# Redesigning a minibinder against a type III pantothenate kinase

The target was the type III pantothenate kinase from Pseudoalteromonas.

Target sequence: MKLLVDVGNTALKLALYQAGKITFIEQQGLDWQSITQVLIASVRANAKLDQLITTAKANNVETIFAQVTAEHKGVSCAYPEFQNLGIDRWLVVLAAAHLYPKTSSIVIDAGTATTVDVLIDGSVHKGGWIIPGIDLMMESITMRAEKVFANEDVTFDNKVGINTPEALSFGCLAANLGLVQQVRALFGKNIRVLCTGGYGKLLSEHIENSEFIEDLVLRGLVAY

Starting minibinder: SRARRLVRRLRRIFRRLARRIGRAGARVQLRAQFEIRKFLYRVAAGSEGALLYLKDGILDELDEIEDLDPEAAEETKDEVREAIEEYLAE

Predicted starting complex, target first:
Amino acid sequence: MKLLVDVGNTALKLALYQAGKITFIEQQGLDWQSITQVLIASVRANAKLDQLITTAKANNVETIFAQVTAEHKGVSCAYPEFQNLGIDRWLVVLAAAHLYPKTSSIVIDAGTATTVDVLIDGSVHKGGWIIPGIDLMMESITMRAEKVFANEDVTFDNKVGINTPEALSFGCLAANLGLVQQVRALFGKNIRVLCTGGYGKLLSEHIENSEFIEDLVLRGLVAY
Amino acid sequence: SRARRLVRRLRRIFRRLARRIGRAGARVQLRAQFEIRKFLYRVAAGSEGALLYLKDGILDELDEIEDLDPEAAEETKDEVREAIEEYLAE
């Protein structure tokens, strides 16, 4: 089995990869005798990661850090300075190429930031966009505008709001959906969309020819 | 549903925190509401990682107030951990 590690701010997100299946796991459940490699997605220092790497070495298990390169597994990076592309963005592009070979895809990651990346013919990353994620959008207005507020009872919907909490929530959704609409205007109206991140399911419910894949970053990590 | 019970308990915990430490607590309460919302979307999608993301997200937000009121941060973390353990036991 391979151990997949996605490094958060303070916590490690761990999963086991075997036979095409990804299973989330707590660190205490690890059987090091069954692990052949540790694959790591991280751009930050983390003491728990350092401890995990030390344990992997003690068990003779190789650790590999995923890195952005000019090309990997037949996929070219759009950034001239490829090292400036976020590793999470690169990994979801690699995942899209693996899942749908020779197929163009839009990948939207609705996380802390909402990122969009375009992959043409499963091989050419064309670049993309970064905007604040839905939480950051809502927080930035709620915390700073005296007459704009959030309501925990108001959901998201793709329509105009008729009160202030709806205008905020529905507007944040509309902005995210608008990125996909704009990429389709530039690259093809029927291009496949892969949605991931905390709001990826929400977005996929409002986008035709789309799919929600929660573990998309981890699927990209498997390419290493 | 047990997801709805957990949500109600977490909302009570964070309302109490907000009353205790004012504006910093209200900020953490807002961010906890975001994590709770994402948890519900993940549960609806059949996510195996839904609870892990919720736990990590909420505990990270409580670290934001640790320097301001370490006792409140640790007490609230303990309450959150207990609520999650009860959810798992159901």

All structures and binding outcomes here are computational predictions, not measurements.

## Candidate 1: R31K

The binder's R31, on helix 2, lay against the target's E139 and formed a salt bridge with it. With R31K, predicted affinity was essentially unchanged, and the starting design remained the incumbent.

Lysine kept the salt bridge, though it no longer nestled against E139. Nearby, the binder's R37 gave up a hydrogen bond to the backbone of target V154 and leaned on Y199. Position 31 probably needed little more than a positive charge on a long side chain.

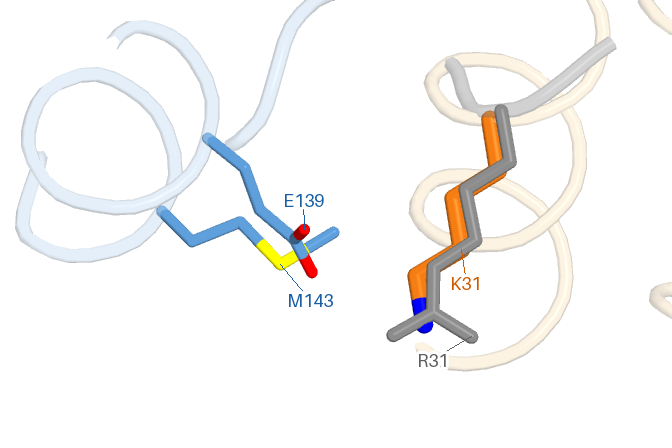
R31K beside target E139 and M143, with the old side chain in gray, the new one in orange and target residues in blue. Dashes in these pictures mark polar contacts in a single prediction; the text counts only contacts that most of the models share.

## Candidate 2: R37L

R37, midway along the binder's helix 2, donated a hydrogen bond to the backbone of V154 in a target loop. Changing it to leucine made predicted affinity far lower, and the candidate was dropped.

The binder could no longer be placed reliably on the target, so there were no new contacts to interpret. Leucine is shorter than arginine and has neither a charge nor a side-chain donor. The likeliest reading was that this acidic loop called for a long, polar partner.

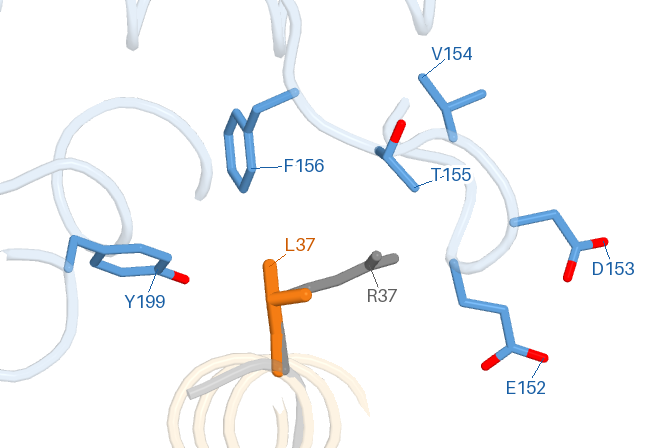
R37L laid onto the earlier design's pose, near target E152, D153, V154, F156 and Y199.

## Candidate 3: K38P

The binder's K38 paired its charge with target D135 while resting against G198 and Y199. Predicted affinity fell steeply with K38P, and the incumbent stood.

No dependable binding arrangement emerged. Proline removes the charge, and it also lacks the backbone NH that a helix needs, so it may have bent the main binding helix. The candidate could not separate the loss of lysine from damage to the fold.

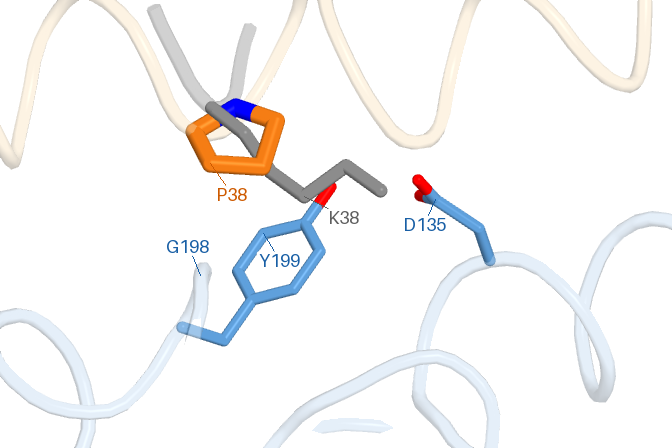
K38P with target D135, G198 and Y199.

## Candidate 4: G49A

G49, near the start of the binder's helix 3, only grazed target F24 and E214. The alanine version had higher predicted affinity and became the incumbent.

The new methyl group sat against the ring of F24, plausibly filling a small hydrophobic gap. Alanine also favors a helix more than glycine does. Farther away, binder R23 gained a hydrogen bond to the backbone of target M143, and binder A26 and Q29 met target V148 and A150, respectively, while binder R11 lost its salt bridge to E152. The benefit may therefore not have been entirely local.

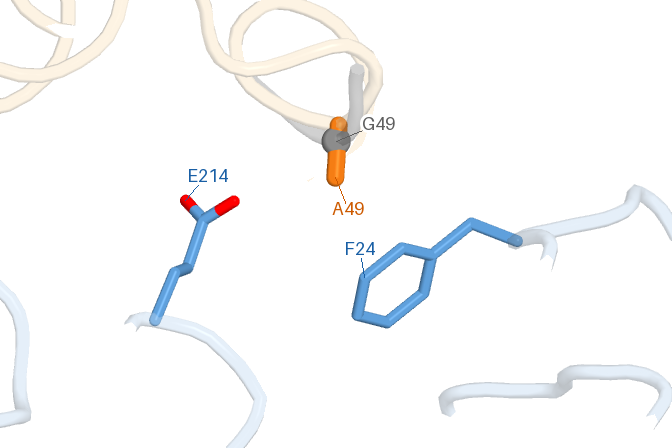
G49A with target F24 and E214.

## Candidate 5: I58L

I58, on the binder's helix 3, had no consistent contact with the target. Swapping it for leucine left predicted affinity about where it was, so the change was not kept.

Leucine made no lasting contact either. Exchanging hydrophobic side chains of equal size away from the interface apparently mattered little.

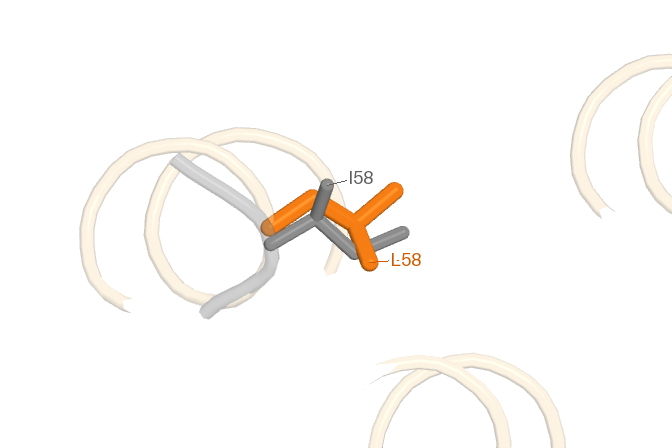
I58L, with no target residue close enough to be drawn.

## Candidate 6: S47R and L52R

The binder's S47, in the loop between helices 2 and 3, hydrogen-bonded to target E214, while L52 on helix 3 brushed K13 and E26. With arginine at both positions, predicted affinity was much lower, and the G49A design stayed the incumbent.

R47 lost the hydrogen bond and found no steady partner, despite the acidic E214 nearby. R52 only skimmed target K13, L14, I25 and E26. Binder A49 and Y53 settled against E214, but the contacts of binder R23 with M143, A26 with V148 and L30 with T142 disappeared. The loop may have needed a small residue, or R52 may have been uncomfortable beside the positive K13. Neither change could be blamed individually.

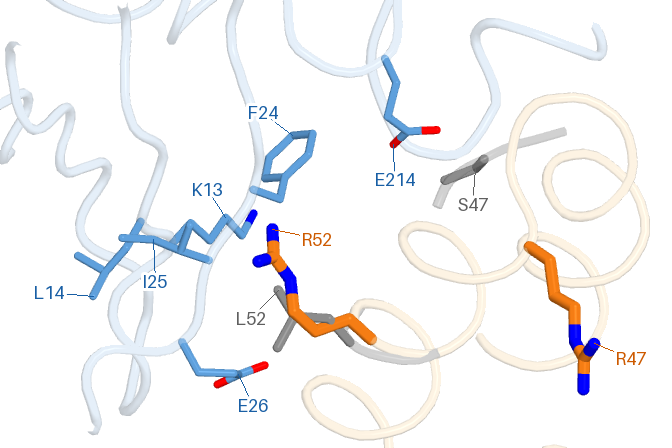
S47R and L52R with target K13, L14, F24, I25, E26 and E214.

## Candidate 7: A44E

A44, toward the end of the binder's helix 2, did not stably engage the target. A44E raised predicted affinity and was carried forward alongside G49A.

The longer side chain reached target K201 and lay against it, and binder Y53 gained contact with E214. Glutamate's charge could have complemented the lysine, although no salt bridge was seen. It also came close to the negative E205 of the target, a possible repulsion that seemed to be outweighed by the added contact.

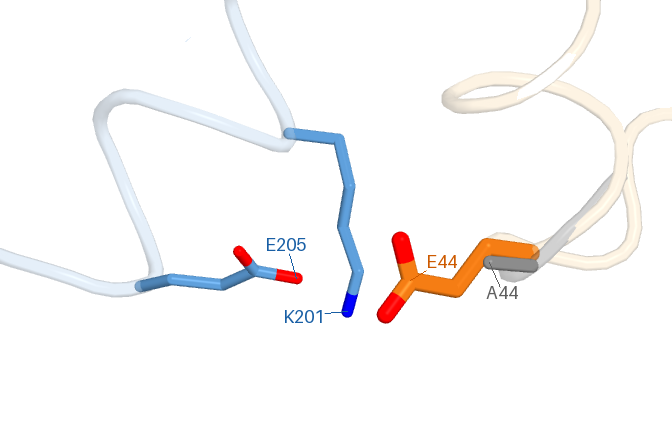
A44E with target K201 and E205.

## Candidate 8: D60E

The binder's D60, on helix 3, made a hydrogen bond to target T10. Lengthening it to glutamate had no appreciable effect on predicted affinity, and aspartate was retained.

E60 switched to the neighboring N9, hydrogen-bonding to it and resting against it, while binder Y53 slipped off E214. The polar target loop seemed able to accommodate either acid, with little to choose between them.

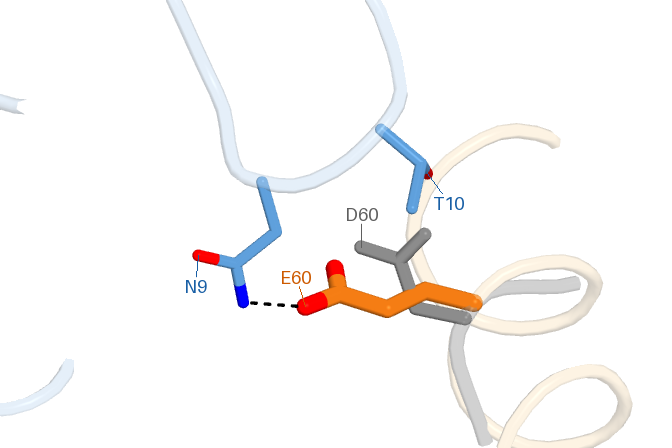
D60E with target N9 and T10.

## Candidate 9: R4A and I58L

This candidate combined R4A, on the binder's helix 1, with I58L on helix 3. Neither original residue had a steady target contact. Predicted affinity was higher, and both changes joined the incumbent.

The replacements also stayed clear of the target, but the interface shifted. Binder R11 and R37 formed salt bridges with target D153, and R11 lay against it as well. Meanwhile binder R23, A26 and Q29 let go of target E146, V148 and A150.

The changed residues' own contacts did not explain the gain, which may have come from a subtle reseating of the helices. I58L had been neutral earlier, hinting at a role for R4A, but R4A was never tried alone and the background now included E44.

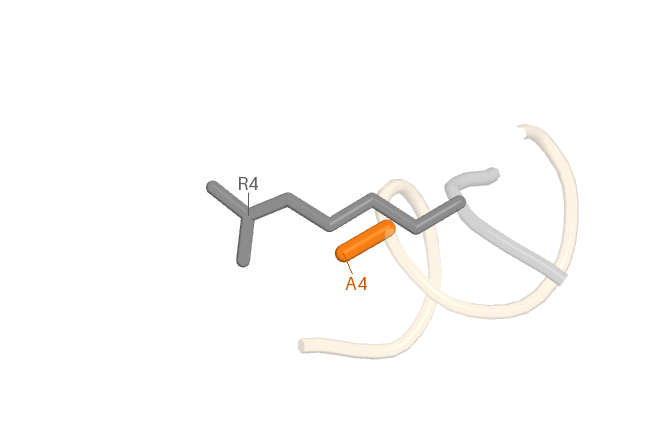
R4A, with no target residue close enough to be drawn.

## Candidate 10: R42A

R42, on the binder's helix 2, formed a salt bridge with target E214. Trimming it to alanine lowered predicted affinity, and the change was discarded.

A42 had no lasting partner. The distant salt bridges from binder R11 and R37 to D153 also vanished, while binder Q29, F34 and R37 picked up contacts with A150, E139 and V154. The simplest inference was that the charge pair with E214 helped secure this end of helix 2.

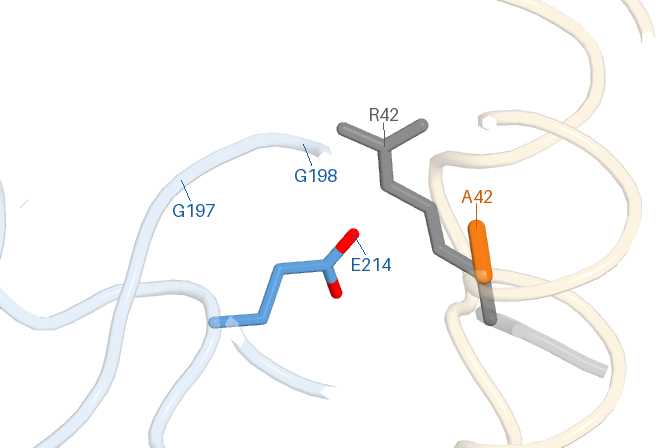
R42A with target G197, G198 and E214.

## Candidate 11: Y41F and E44S

The binder's Y41 lay among target F156, Y199, K201 and L202. One helical turn along, E44 rested on K201, close to E205. Together, Y41F and E44S gave far lower predicted affinity, leaving the incumbent in place.

F41 kept the hydrophobic contacts with F156, Y199 and L202 but lost K201, and the short S44 hardly reached K201 or E205. The salt bridges to D153 were lost too. Both changes thus loosened the hold on K201, a plausible reason for the drop, though the shares of the tyrosine hydroxyl and the glutamate could not be separated.

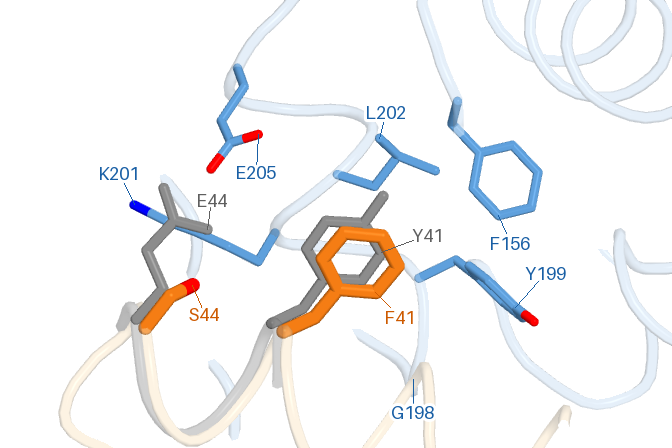
Y41F and E44S with target F156, Y199, K201, L202 and E205.

## Candidate 12: Q33F and R37F

The binder's Q33 leaned on target E152. R37 by now made a salt bridge with D153, hydrogen-bonded to the V154 backbone and lay against F156. Putting phenylalanine at both positions sharply reduced predicted affinity, and neither change was kept.

The prediction did not settle on a trustworthy complex. Aromatic rings could offer this acidic loop no counter-charge or conventional hydrogen bond. Given the result with R37L, losing the arginine could have been sufficient, so little could be concluded about Q33F.

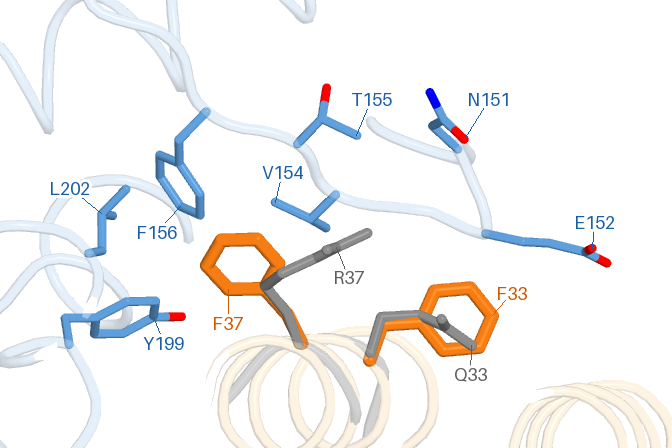
Q33F and R37F laid onto the earlier design's pose, near target N151, E152, V154, F156 and Y199.

## Candidate 13: R37H

Here the binder's R37, with its contacts to target D153, V154 and F156, was changed to histidine. Predicted affinity was lower, so arginine stayed.

H37 only fleetingly approached N151, V154, F156 and Y199, with neither the salt bridge nor the backbone hydrogen bond. Binder R11 also lost D153, while F34 gained contact with E139. Histidine is polar, which may explain why the complex survived, but it is short and mostly neutral. Taken with the leucine and phenylalanine variants, this suggested that the site wanted arginine's reach, charge and hydrogen bonding together.

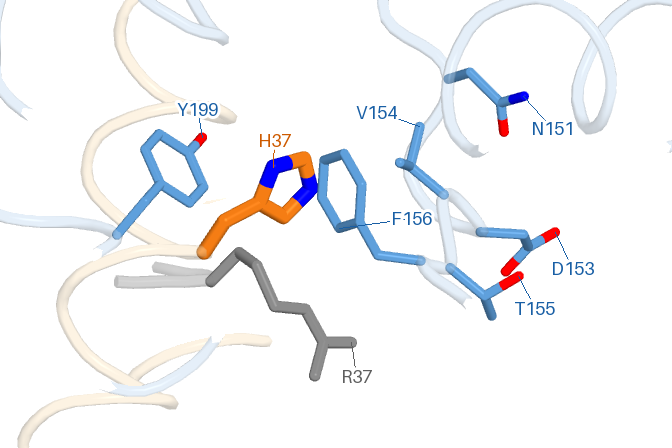
R37H with target N151, D153, V154, F156 and Y199.

## Candidate 14: R15S

R15, on the binder's helix 1, lay against target E152 and formed a salt bridge with it. Predicted affinity hardly moved with R15S, and the incumbent was retained.

Serine made no steady contact. Binder Q33 lost E152 and Y53 lost E214, while L52 gained contact with target K13. Unlike the R42 salt bridge, this one appeared dispensable, perhaps because it was exposed to solvent and R11 still engaged the same loop.

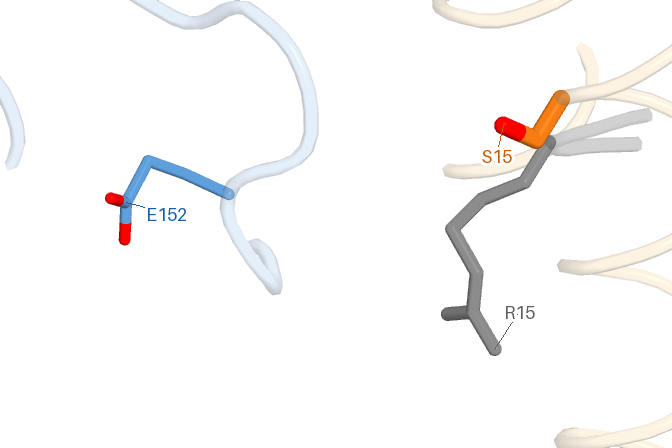
R15S with target E152.

## Candidate 15: Y53H

The binder's Y53, on helix 3, rested against target K13 and E214. Histidine in its place brought predicted affinity down, and the change was not adopted.

H53 kept K13 and made a new hydrogen bond to target D215, but no longer covered E214, which binder R42 now leaned on. The R11 and R37 salt bridges to D153 were again lost. The larger tyrosine ring probably spanned this surface better, and the new hydrogen bond did not appear to compensate.

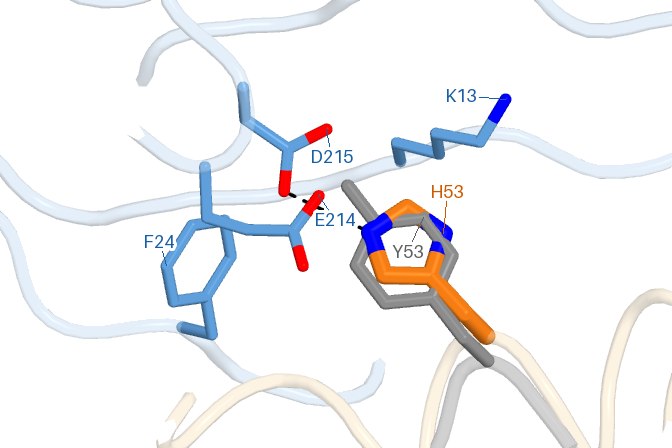
Y53H with target K13, F24, E214 and D215.

## The final design and what the target wants

The best design was candidate 9, carrying R4A, A44E, G49A and I58L. Its predicted affinity was far higher than that of the starting design, and its interface was modelled with confidence.

Final minibinder: SRAARLVRRLRRIFRRLARRIGRAGARVQLRAQFEIRKFLYRVEAGSEAALLYLKDGLLDELDEIEDLDPEAAEETKDEVREAIEEYLAE

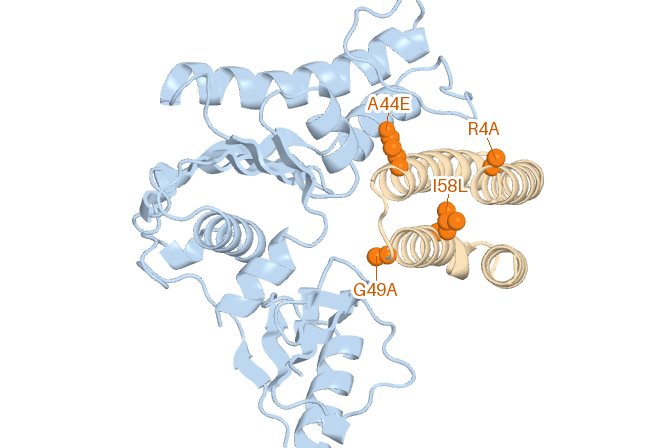
The final complex, with the target in pale blue, the binder in pale orange and side chains that differ from the start as orange spheres.

The predictions favored an interface built on the binder's helix 2, with positive side chains meeting the target's acids. The clearest preferences were arginine at 37, for D153 and the V154 backbone, and arginine at 42, for E214. Position 31 accepted arginine or lysine opposite E139. K38 paired with D135, although only proline was tried in its place. On helix 1, R11 shared D153 with R37, and those salt bridges were absent from several candidates with lower predicted affinity. R15 was expendable.

Between the charges, the favored design placed Y41 against the target's F156, Y199 and L202, with both Y41 and E44 reaching K201. Binder L30, F34 and A45 supplied further nonpolar contact but were never varied. Beyond helix 2, it kept serine at 47 for E214, alanine at 49 against F24, tyrosine at 53 across K13 and E214, and an acid of either length at 60.

The predictions argued against short or hydrophobic replacements for R37, proline within helix 2, removing R42 and shrinking Y53. They also disfavored trimming positions 41 and 44 together, or placing arginines at both 47 and 52.